Nanobody mutations against aspartate kinase

The starting design was a 112-residue nanobody modelled against aspartate kinase, or possibly a single domain of it.

Target sequence: MAPRVKLRLLDGAYGVARLHADASIPAWADGAGFLSISRTDDELSVVCRQERIPDDVQSDIGWNCLKLQGPFAFDETGIVLSVIEPLSTNDIGIFVVSTFDGDHLLVKSKDLEKTSELLADAGHSLV

Starting nanobody: EVQLVESGGGLVQAGGSLRLSCVASGITDDPWYTAWYRQPPGNERDWVATISDSSTAYADSVKGRFTVSRDNAKNTLYLQMNSLEPEDTATYYCWDVFHIIWGQGTLVTVSS

Computed backbone of the complex, before any changes:
């Protein structure tokens, strides 16, 4: 049986901010909702509620965040694939952030209706 | 069962304003994630605006001219449309993300 995932639509809109790789982690990043901070040799990347991102910081805004609800058995494969494949094959731009407890899927607000329909057609649901 | 009913459409001259309403019935869930879409004659349905409990989002073509709001006590979503242009001519629909349903639509015609 194909995976059937419940995805919780988090309230609010999200953005992805780019800072220099050697920047200090900004205090404005911390707050309610989903927060992801990744540092590479090239950048410090922050995903958070978009209203916290200062106007003078380079960012891409207008994202909705969908949390893939667990629990998932450790030996279940294809959970993330089952969610993202119907979106990718229909040209929906997404990105995914994996954490210890699961995954968060981000889609543009303009694509949320089509995302909902594609996920429902694949047997998933938004909660 | 959940139903969405749009109203407030009509004929308006360019530069004018209209306020659309979408009344939801049968919704027992809170919060709402709802949106306005529009379908111009002979074209695909386009996203206009989305509203959640804490944020709104707008298509670039309507930003600054349209405002979405809602009254949760009346289960009603509103779209205030100002500075209307002939390109805004379309059937306007509301849509509910959690129930994945559309309203019947309300026609807006903007004359030059």
């Amino acid at each position: 049986m194909a995976p059937r995932v419940k995805l919780r639509l988090l309230d609010g809109a999200y953005g992805v901010a780019r800072l220099h790789a050697d920047a200090s982690i900004p205090a404005w990043a911390d707050g309610a909702g989903f927060l992801s901070i990744s540092r590479t040799d090239d950048e410090l990347s922050v995903v958070c509620r978009q209203e916290r991102i200062p106007d003078d910081v380079q960012s891409d805004i207008g994202w909705n965040c969908l949390k893939l609800q667990g629990p998932f058995a450790f030996d279940e494969t294809g959970i993330v694939l089952s969610v993202i494949e119907p979106l990718s094959t229909n040209d929906i731009g997404i990105f995914v952030v994996s954490t210890f407890d699961g995954d968060h899927l981000l889609v543009k607000s303009k694509d949320l209706e089509k995302t909902s329909e594609l996920l429902a057609d694949a047997g998933h649901s938004l909660v | 069962e959940v139903q969405l009913v749009e109203s407030g459409g009509g004929l308006v001259q360019a530069g004018g304003s209209l306020r659309l309403s979408c009344v939801a019935s049968g919704i027992t869930d809170d919060p709402w994630y709802t949106a306005w879409y529009r379908q111009p004659p002979g074209n695909e349905r386009d996203w206009v605006a989305t509203i959640s409990d804490s944020s709104t989002a707008y298509a670039d073509s309507v930003k600054g001219r349209f405002t979405v709001s809602r009254d949760n006590a009346k289960n009603t979503l509103y779209l205030q449309m100002n500075s209307l242009e002939p390109e805004d001519t379309a059937t306007y629909y509301c849509w509910d993300v959690f129930h994945i349903i559309w309203g019947q639509g309300t026609l807006v015609t903007v004359s030059s």

Numbering runs sequentially along each chain, without an antibody scheme. The binder's Y33 (CDR1), V97 and F98 (CDR3) gathered around target strand residue L9, while its CDR2 residues 52 to 54 hydrogen-bonded to D11 in the adjoining target loop. Its Y37, W47, W95 and W102 lay against the target helix beginning near S109.

All structures and mutation effects here were inferred from computer predictions, not measured. Each design was compared with the reference, the best design up to that point. Mutations always refer to the binder.

Y33D, T50S and V97N together were predicted to destabilize the complex. Y33 and V97 had touched target L9, V97 also L112, and T50 in CDR2 had grazed S109. The design could not be placed reliably, perhaps because polar side chains now faced two leucines.

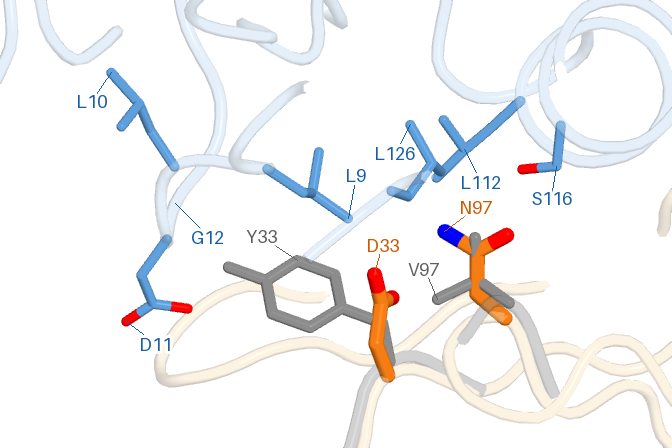
V97N and Y33D on the earlier pose near target L9 and L112, with old side chains gray, new ones orange and target residues blue. In every panel, a dashed line is a polar contact in that particular model; only those that persist from model to model count as bonds in the text.

Y33P alone was also predicted to be destabilizing and left the binding pose uncertain. Proline has much less reach than the ring that had rested on target L9, and it constrains the backbone; either could have mattered.

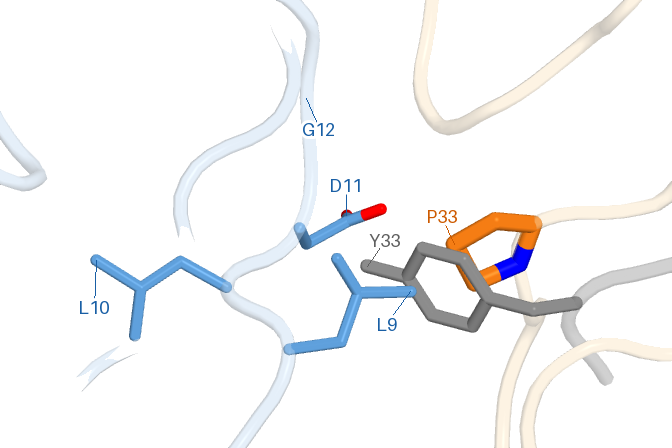
Y33P beside target L9, L10, D11 and G12.

With S52Y, S55D and I100F, the prediction was a less stable complex. S52 had hydrogen-bonded to target D11, S55 had brushed G12 and A13, and I100 in CDR3 had skimmed the helix. No dependable pose emerged. Added bulk or another acid near D11 might have been responsible.

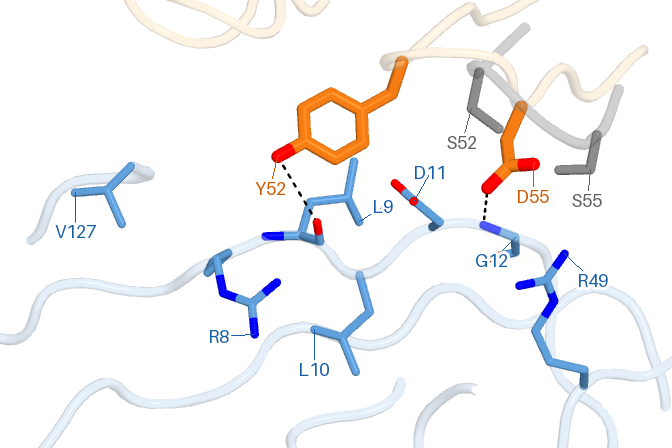
S52Y and S55D near target D11, G12 and R49.

S52R with F98I was predicted to destabilize the complex, and again the placement was unreliable. The pair replaced a small hydrogen-bonding partner of target D11 and a ring touching L9 and V127. Arginine could complement D11 in charge but may have been too long.

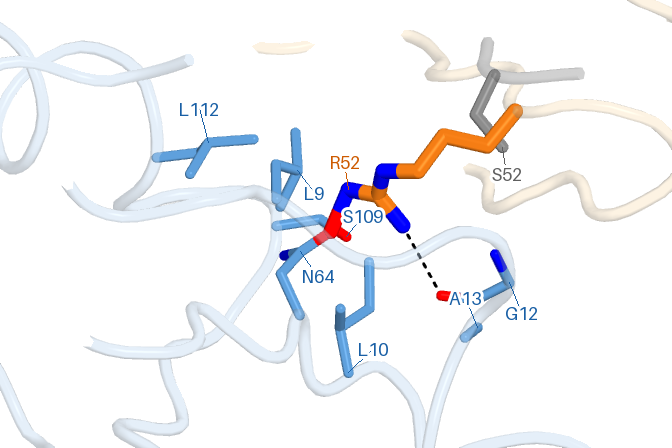
S52R among target L10, G12, N64 and S109.

W95R, in CDR3, lowered the predicted stability. The tryptophan had covered target L112, E113 and S116, and without it no trustworthy pose was found. Its broad ring probably suited the helix better than a flexible, charged chain, despite the nearby glutamate.

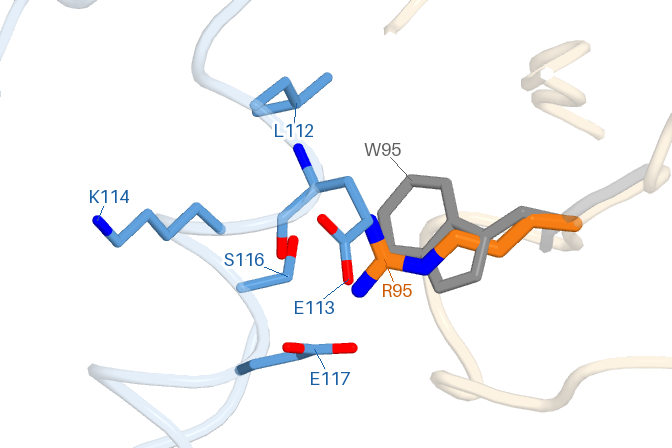
W95R on the earlier pose, beside target L112, E113 and S116.

Combining Y33D, D53Y and V97G was predicted to be destabilizing. Although D53Y removed a like charge near target D11, the other mutations stripped nonpolar side chains from L9 and L112. With the pose uncertain, their separate effects could not be judged.

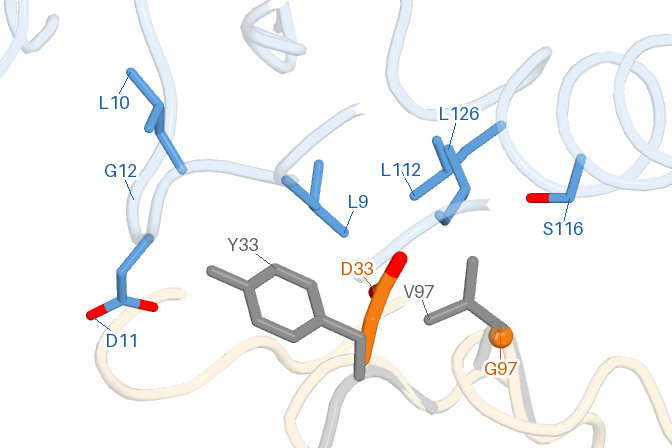
Y33D and V97G on the earlier pose, near target L9 and L112.

A57V, in CDR2, was predicted to stabilize the complex greatly, and this design became the reference. Alanine had made no consistent contact, whereas valine reached target S109. Elsewhere, binder P31 settled against D11, and Y33 gained contact with L10 and a hydrogen bond to the G12 backbone. Filling a small gap apparently seated the whole binder better.

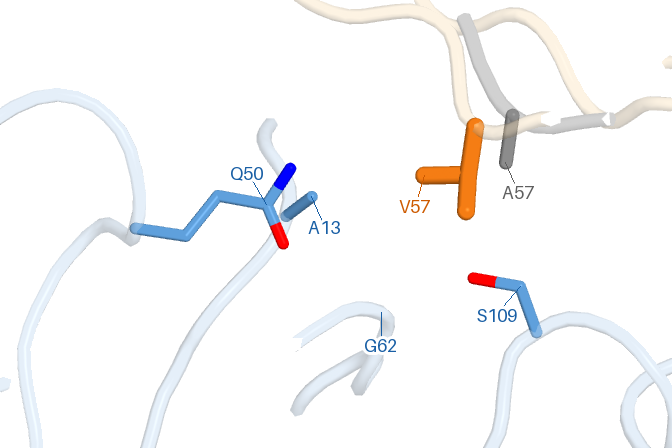
A57V with target A13, Q50, G62 and S109.

F98Y and I100M, both in CDR3, brought a predicted stabilization and were carried forward. Y98 kept the contacts with target L126 and V127 and hydrogen-bonded to the backbones of L9 and V127. The longer M100 retained S116 and E117 and reached A120. Binder S52 also gained a bond to the G12 backbone. Either mutation could have driven the gain.

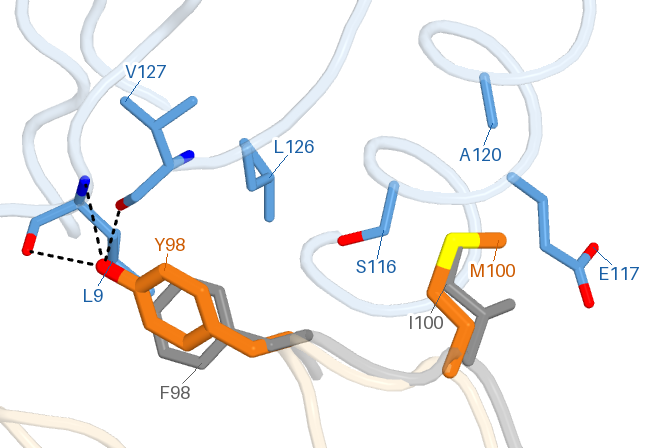
F98Y and I100M with target L9, S116, A120, L126 and V127.

S55R plus V57R was predicted to destabilize the complex severely. In the reference, S55 nestled against target G12 and A13, bonding to the A13 backbone, and V57 touched G62 and S109. No reliable pose remained, suggesting that these close quarters could not hold two long, charged side chains.

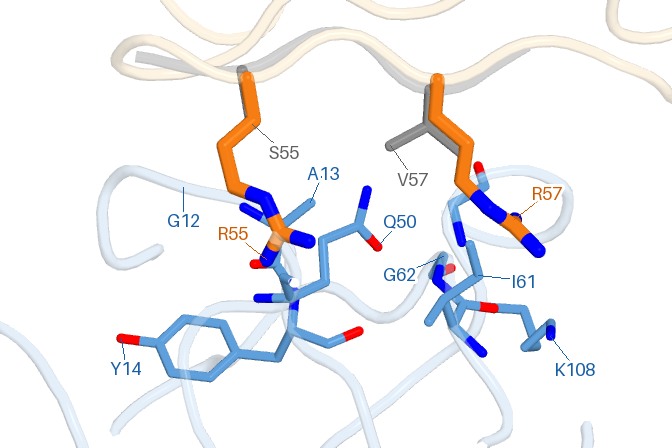
S55R and V57R on the earlier pose, near target G12, A13, G62 and S109.

Y33F, D53G and Y98L were together predicted to stabilize the complex, giving a new reference. F33 stayed against target L9, L10 and D11 but lost L112 and the tyrosine's hydrogen bonds to L10, G12 and N64. L98 likewise gave up hydrogen bonds while still touching L126 and V127. G53 barely reached D11, losing both a backbone bond and a like-charge pairing. Binder T50 gained a hold on S109, and S52 traded its bonds to D11 and G12 for a backbone-to-backbone bond with G12. Relief of repulsion may have helped, but no mutation was isolated.

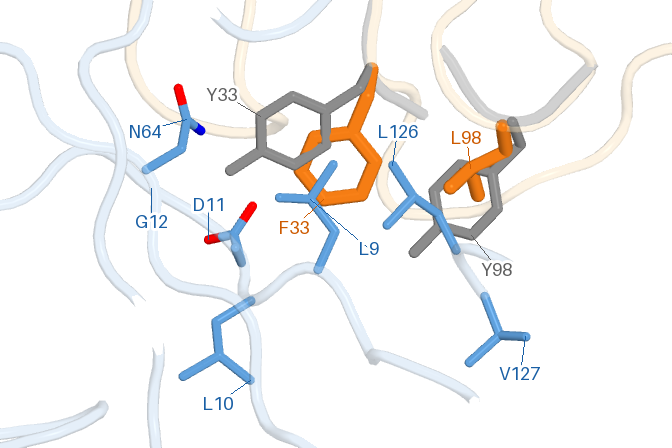
Y33F and Y98L with target L9, L10, D11, L126 and V127.

F33P was predicted to destabilize the complex. Proline kept target L9 but no longer reached L10 or D11, and binder T50 lost its hold on S109. New CDR2 hydrogen bonds apparently could not replace the ring's coverage.

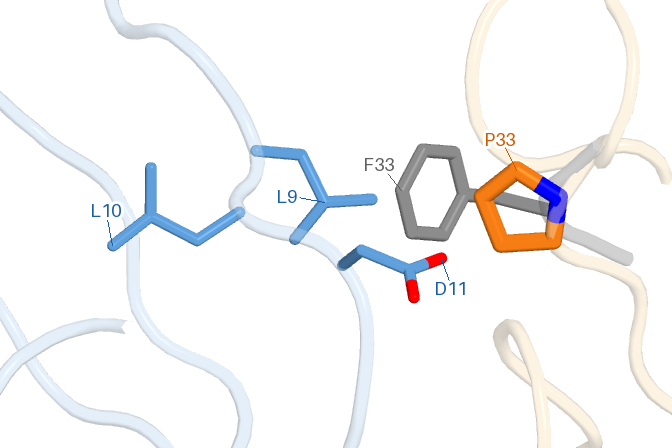
F33P beside target L9, L10 and D11.

Predicted stability fell with F33Y and S54G. Tyrosine hydrogen-bonded to target D11 and the L9 backbone but lost L10. Glycine gave up all of the serine's bonds to D11 and R49, a plausible cause, though the two effects were not separated.

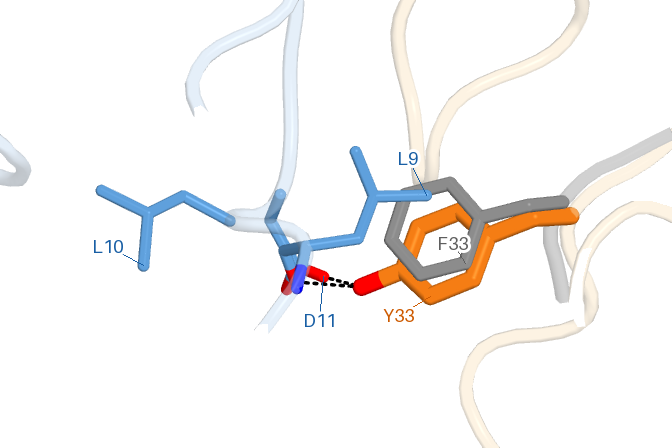
F33Y next to target L9, L10 and D11.

V57Q led to a predicted destabilization. Glutamine still touched target G62 and S109 and added A13, while binder T50 lost its bond to the S109 backbone. The longer polar chain may have fitted less snugly than valine despite its extra contact.

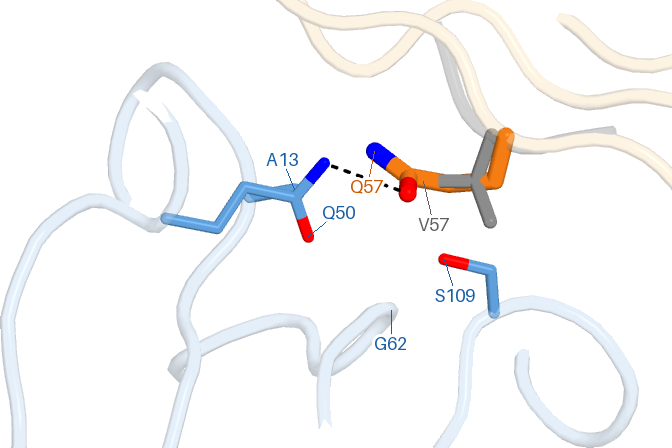
V57Q among target A13, Q50, G62 and S109.

For T50Y, W95K and M100Y, a large destabilization was predicted. Y50 exchanged the bond to the target's S109 backbone for one to N64, which binder S52 lost, and also touched L112. K95 kept E113 but not S116, and Y100 only grazed S116 and L126, leaving E117 and A120. Thinner coverage of the helix was one likely contributor.

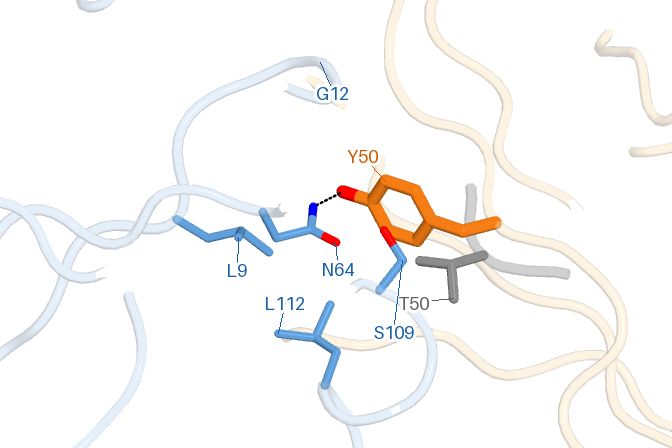
T50Y with target N64, S109 and L112.

F33L with S55Y was predicted to be strongly destabilizing. Leucine retained only target L9. Y55 left G12 and A13 to lie against R49 and E51, keeping a bond to E51, while binder P31 and S54 lost their contact and bonds with D11. The grip on the target loop seemed to have loosened from both sides.

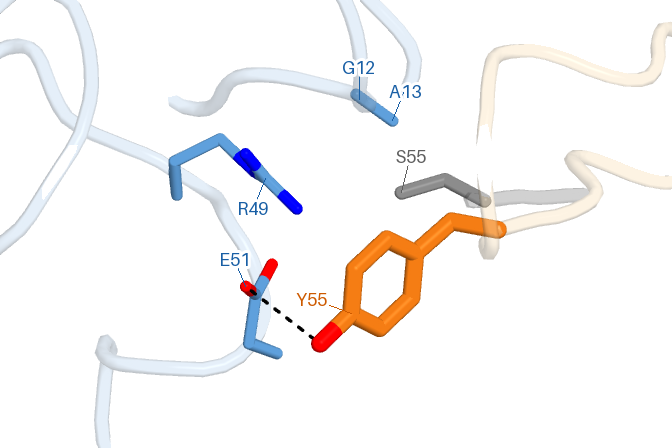
S55Y near target G12, A13, R49 and E51.

V57T left the predicted stability essentially unchanged, so valine stayed. Threonine, similar in size and branching, kept target G62 and S109 and hydrogen-bonded to the latter. Binder T50 lost S109, while S55, T56 and L98 gained contacts with R49, Q50 and L9, respectively. Shape seemed to matter more here than a hydroxyl.

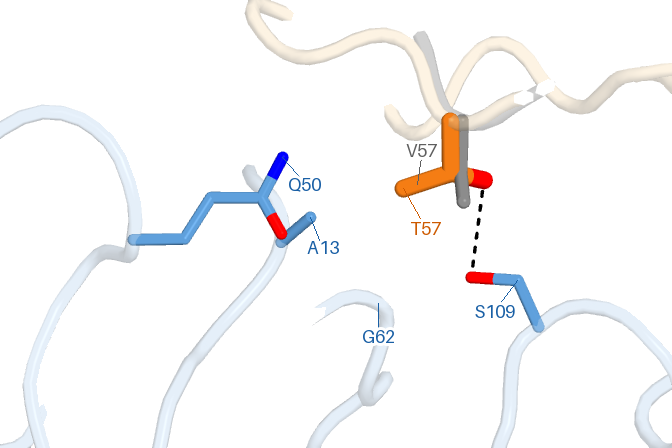
V57T beside target A13, Q50, G62 and S109.

H99E had no appreciable predicted effect and was not kept. Neither side chain at this CDR3 position made lasting contact with the target, which probably explained why the added charge mattered little.

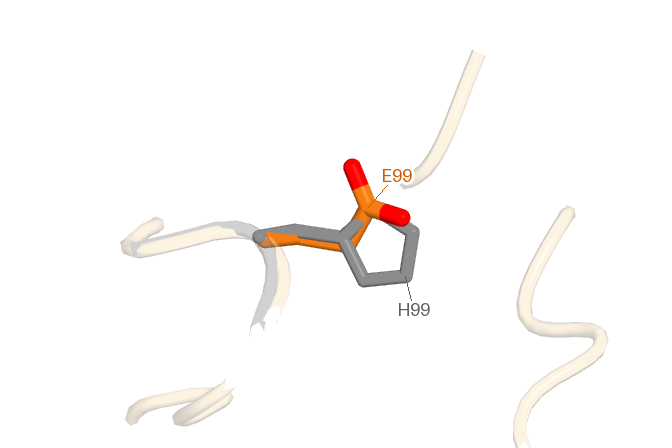
H99E, with no target residue close enough to be drawn.

Pairing F33L with V57D was predicted to destabilize the complex sharply. L33 had no persistent target contact. D57 hydrogen-bonded to S109 but lost G62, and binder T50 came away from S109. Both the missing ring and a charge in the snug site at 57 may have contributed.

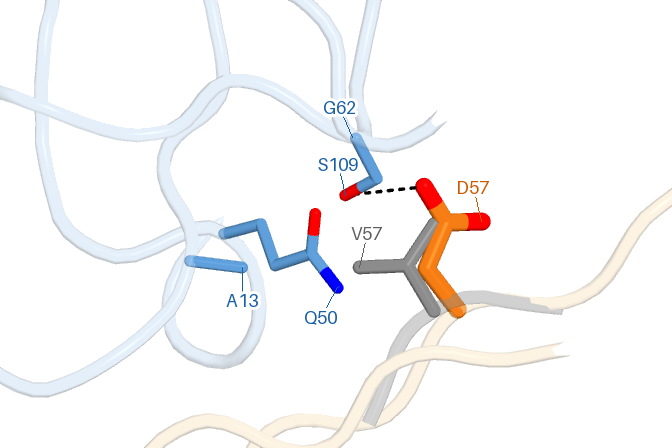
V57D with target A13, Q50, G62 and S109.

P31H and L98V produced a large predicted destabilization. Proline in CDR1 had rested on target D11, and leucine on L126 and V127; both replacements barely touched those partners. Valine was probably too short, and histidine may have altered the loop's shape, but neither was tested alone.

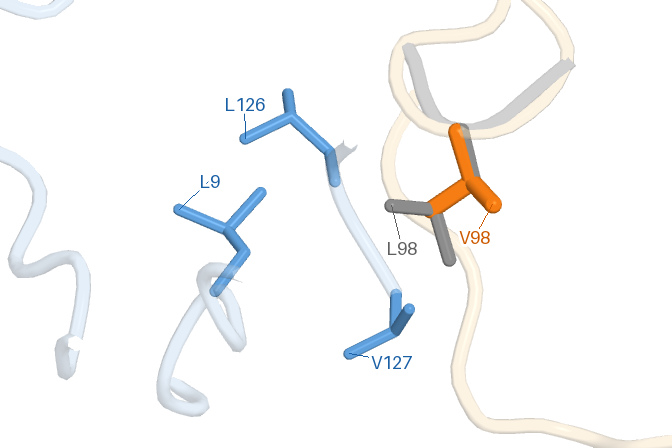
L98V near target L9, L126 and V127.

The best design overall carried Y33F, D53G, A57V, F98L and I100M. Its interface was modelled with confidence, and its complex was predicted to be far more stable than the starting one.

Final nanobody: EVQLVESGGGLVQAGGSLRLSCVASGITDDPWFTAWYRQPPGNERDWVATISGSSTVYADSVKGRFTVSRDNAKNTLYLQMNSLEPEDTATYYCWDVLHMIWGQGTLVTVSS

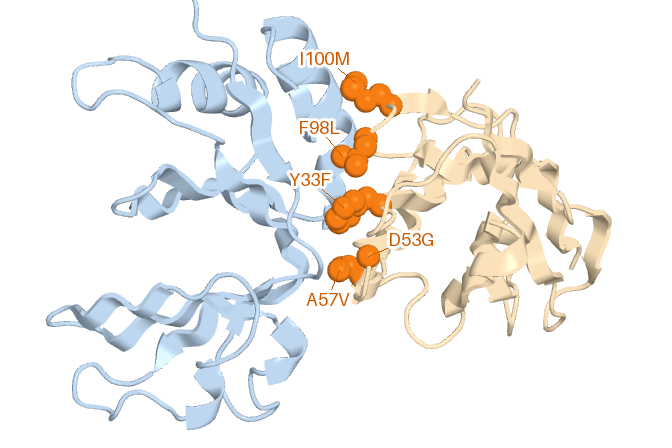
The whole final complex, with the target pale blue, the binder pale orange and side chains that differ from the start as orange spheres.

The predictions favored a binder that covered the target's L9 strand, D11 loop and neighboring helix together. The clearest preference was a small, branched, uncharged residue at binder position 57, valine or threonine, against target G62 and S109. Position 33 favored an aromatic ring across L9 to D11, alongside P31. In CDR2, the best design used small polar residues at 50, 52, 54 and 55 to hydrogen-bond with target S109, G12, D11 and A13, among others, and had no acid at 53.

On the helix, the predictions favored W95 and, less certainly, M100, backed by framework Y37, W47 and W102. Binder V97 covered target L9 and L112, and position 98 accepted leucine or an aromatic ring against L126 and V127. The single mutations to avoid were proline at 33, arginine at 95 and glutamine at 57. Combined mutations also argued, more tentatively, against bulk or charge along CDR2 and against shortening the nonpolar side chains at 97 and 98. Extra hydrogen bonds alone did not reliably raise predicted stability.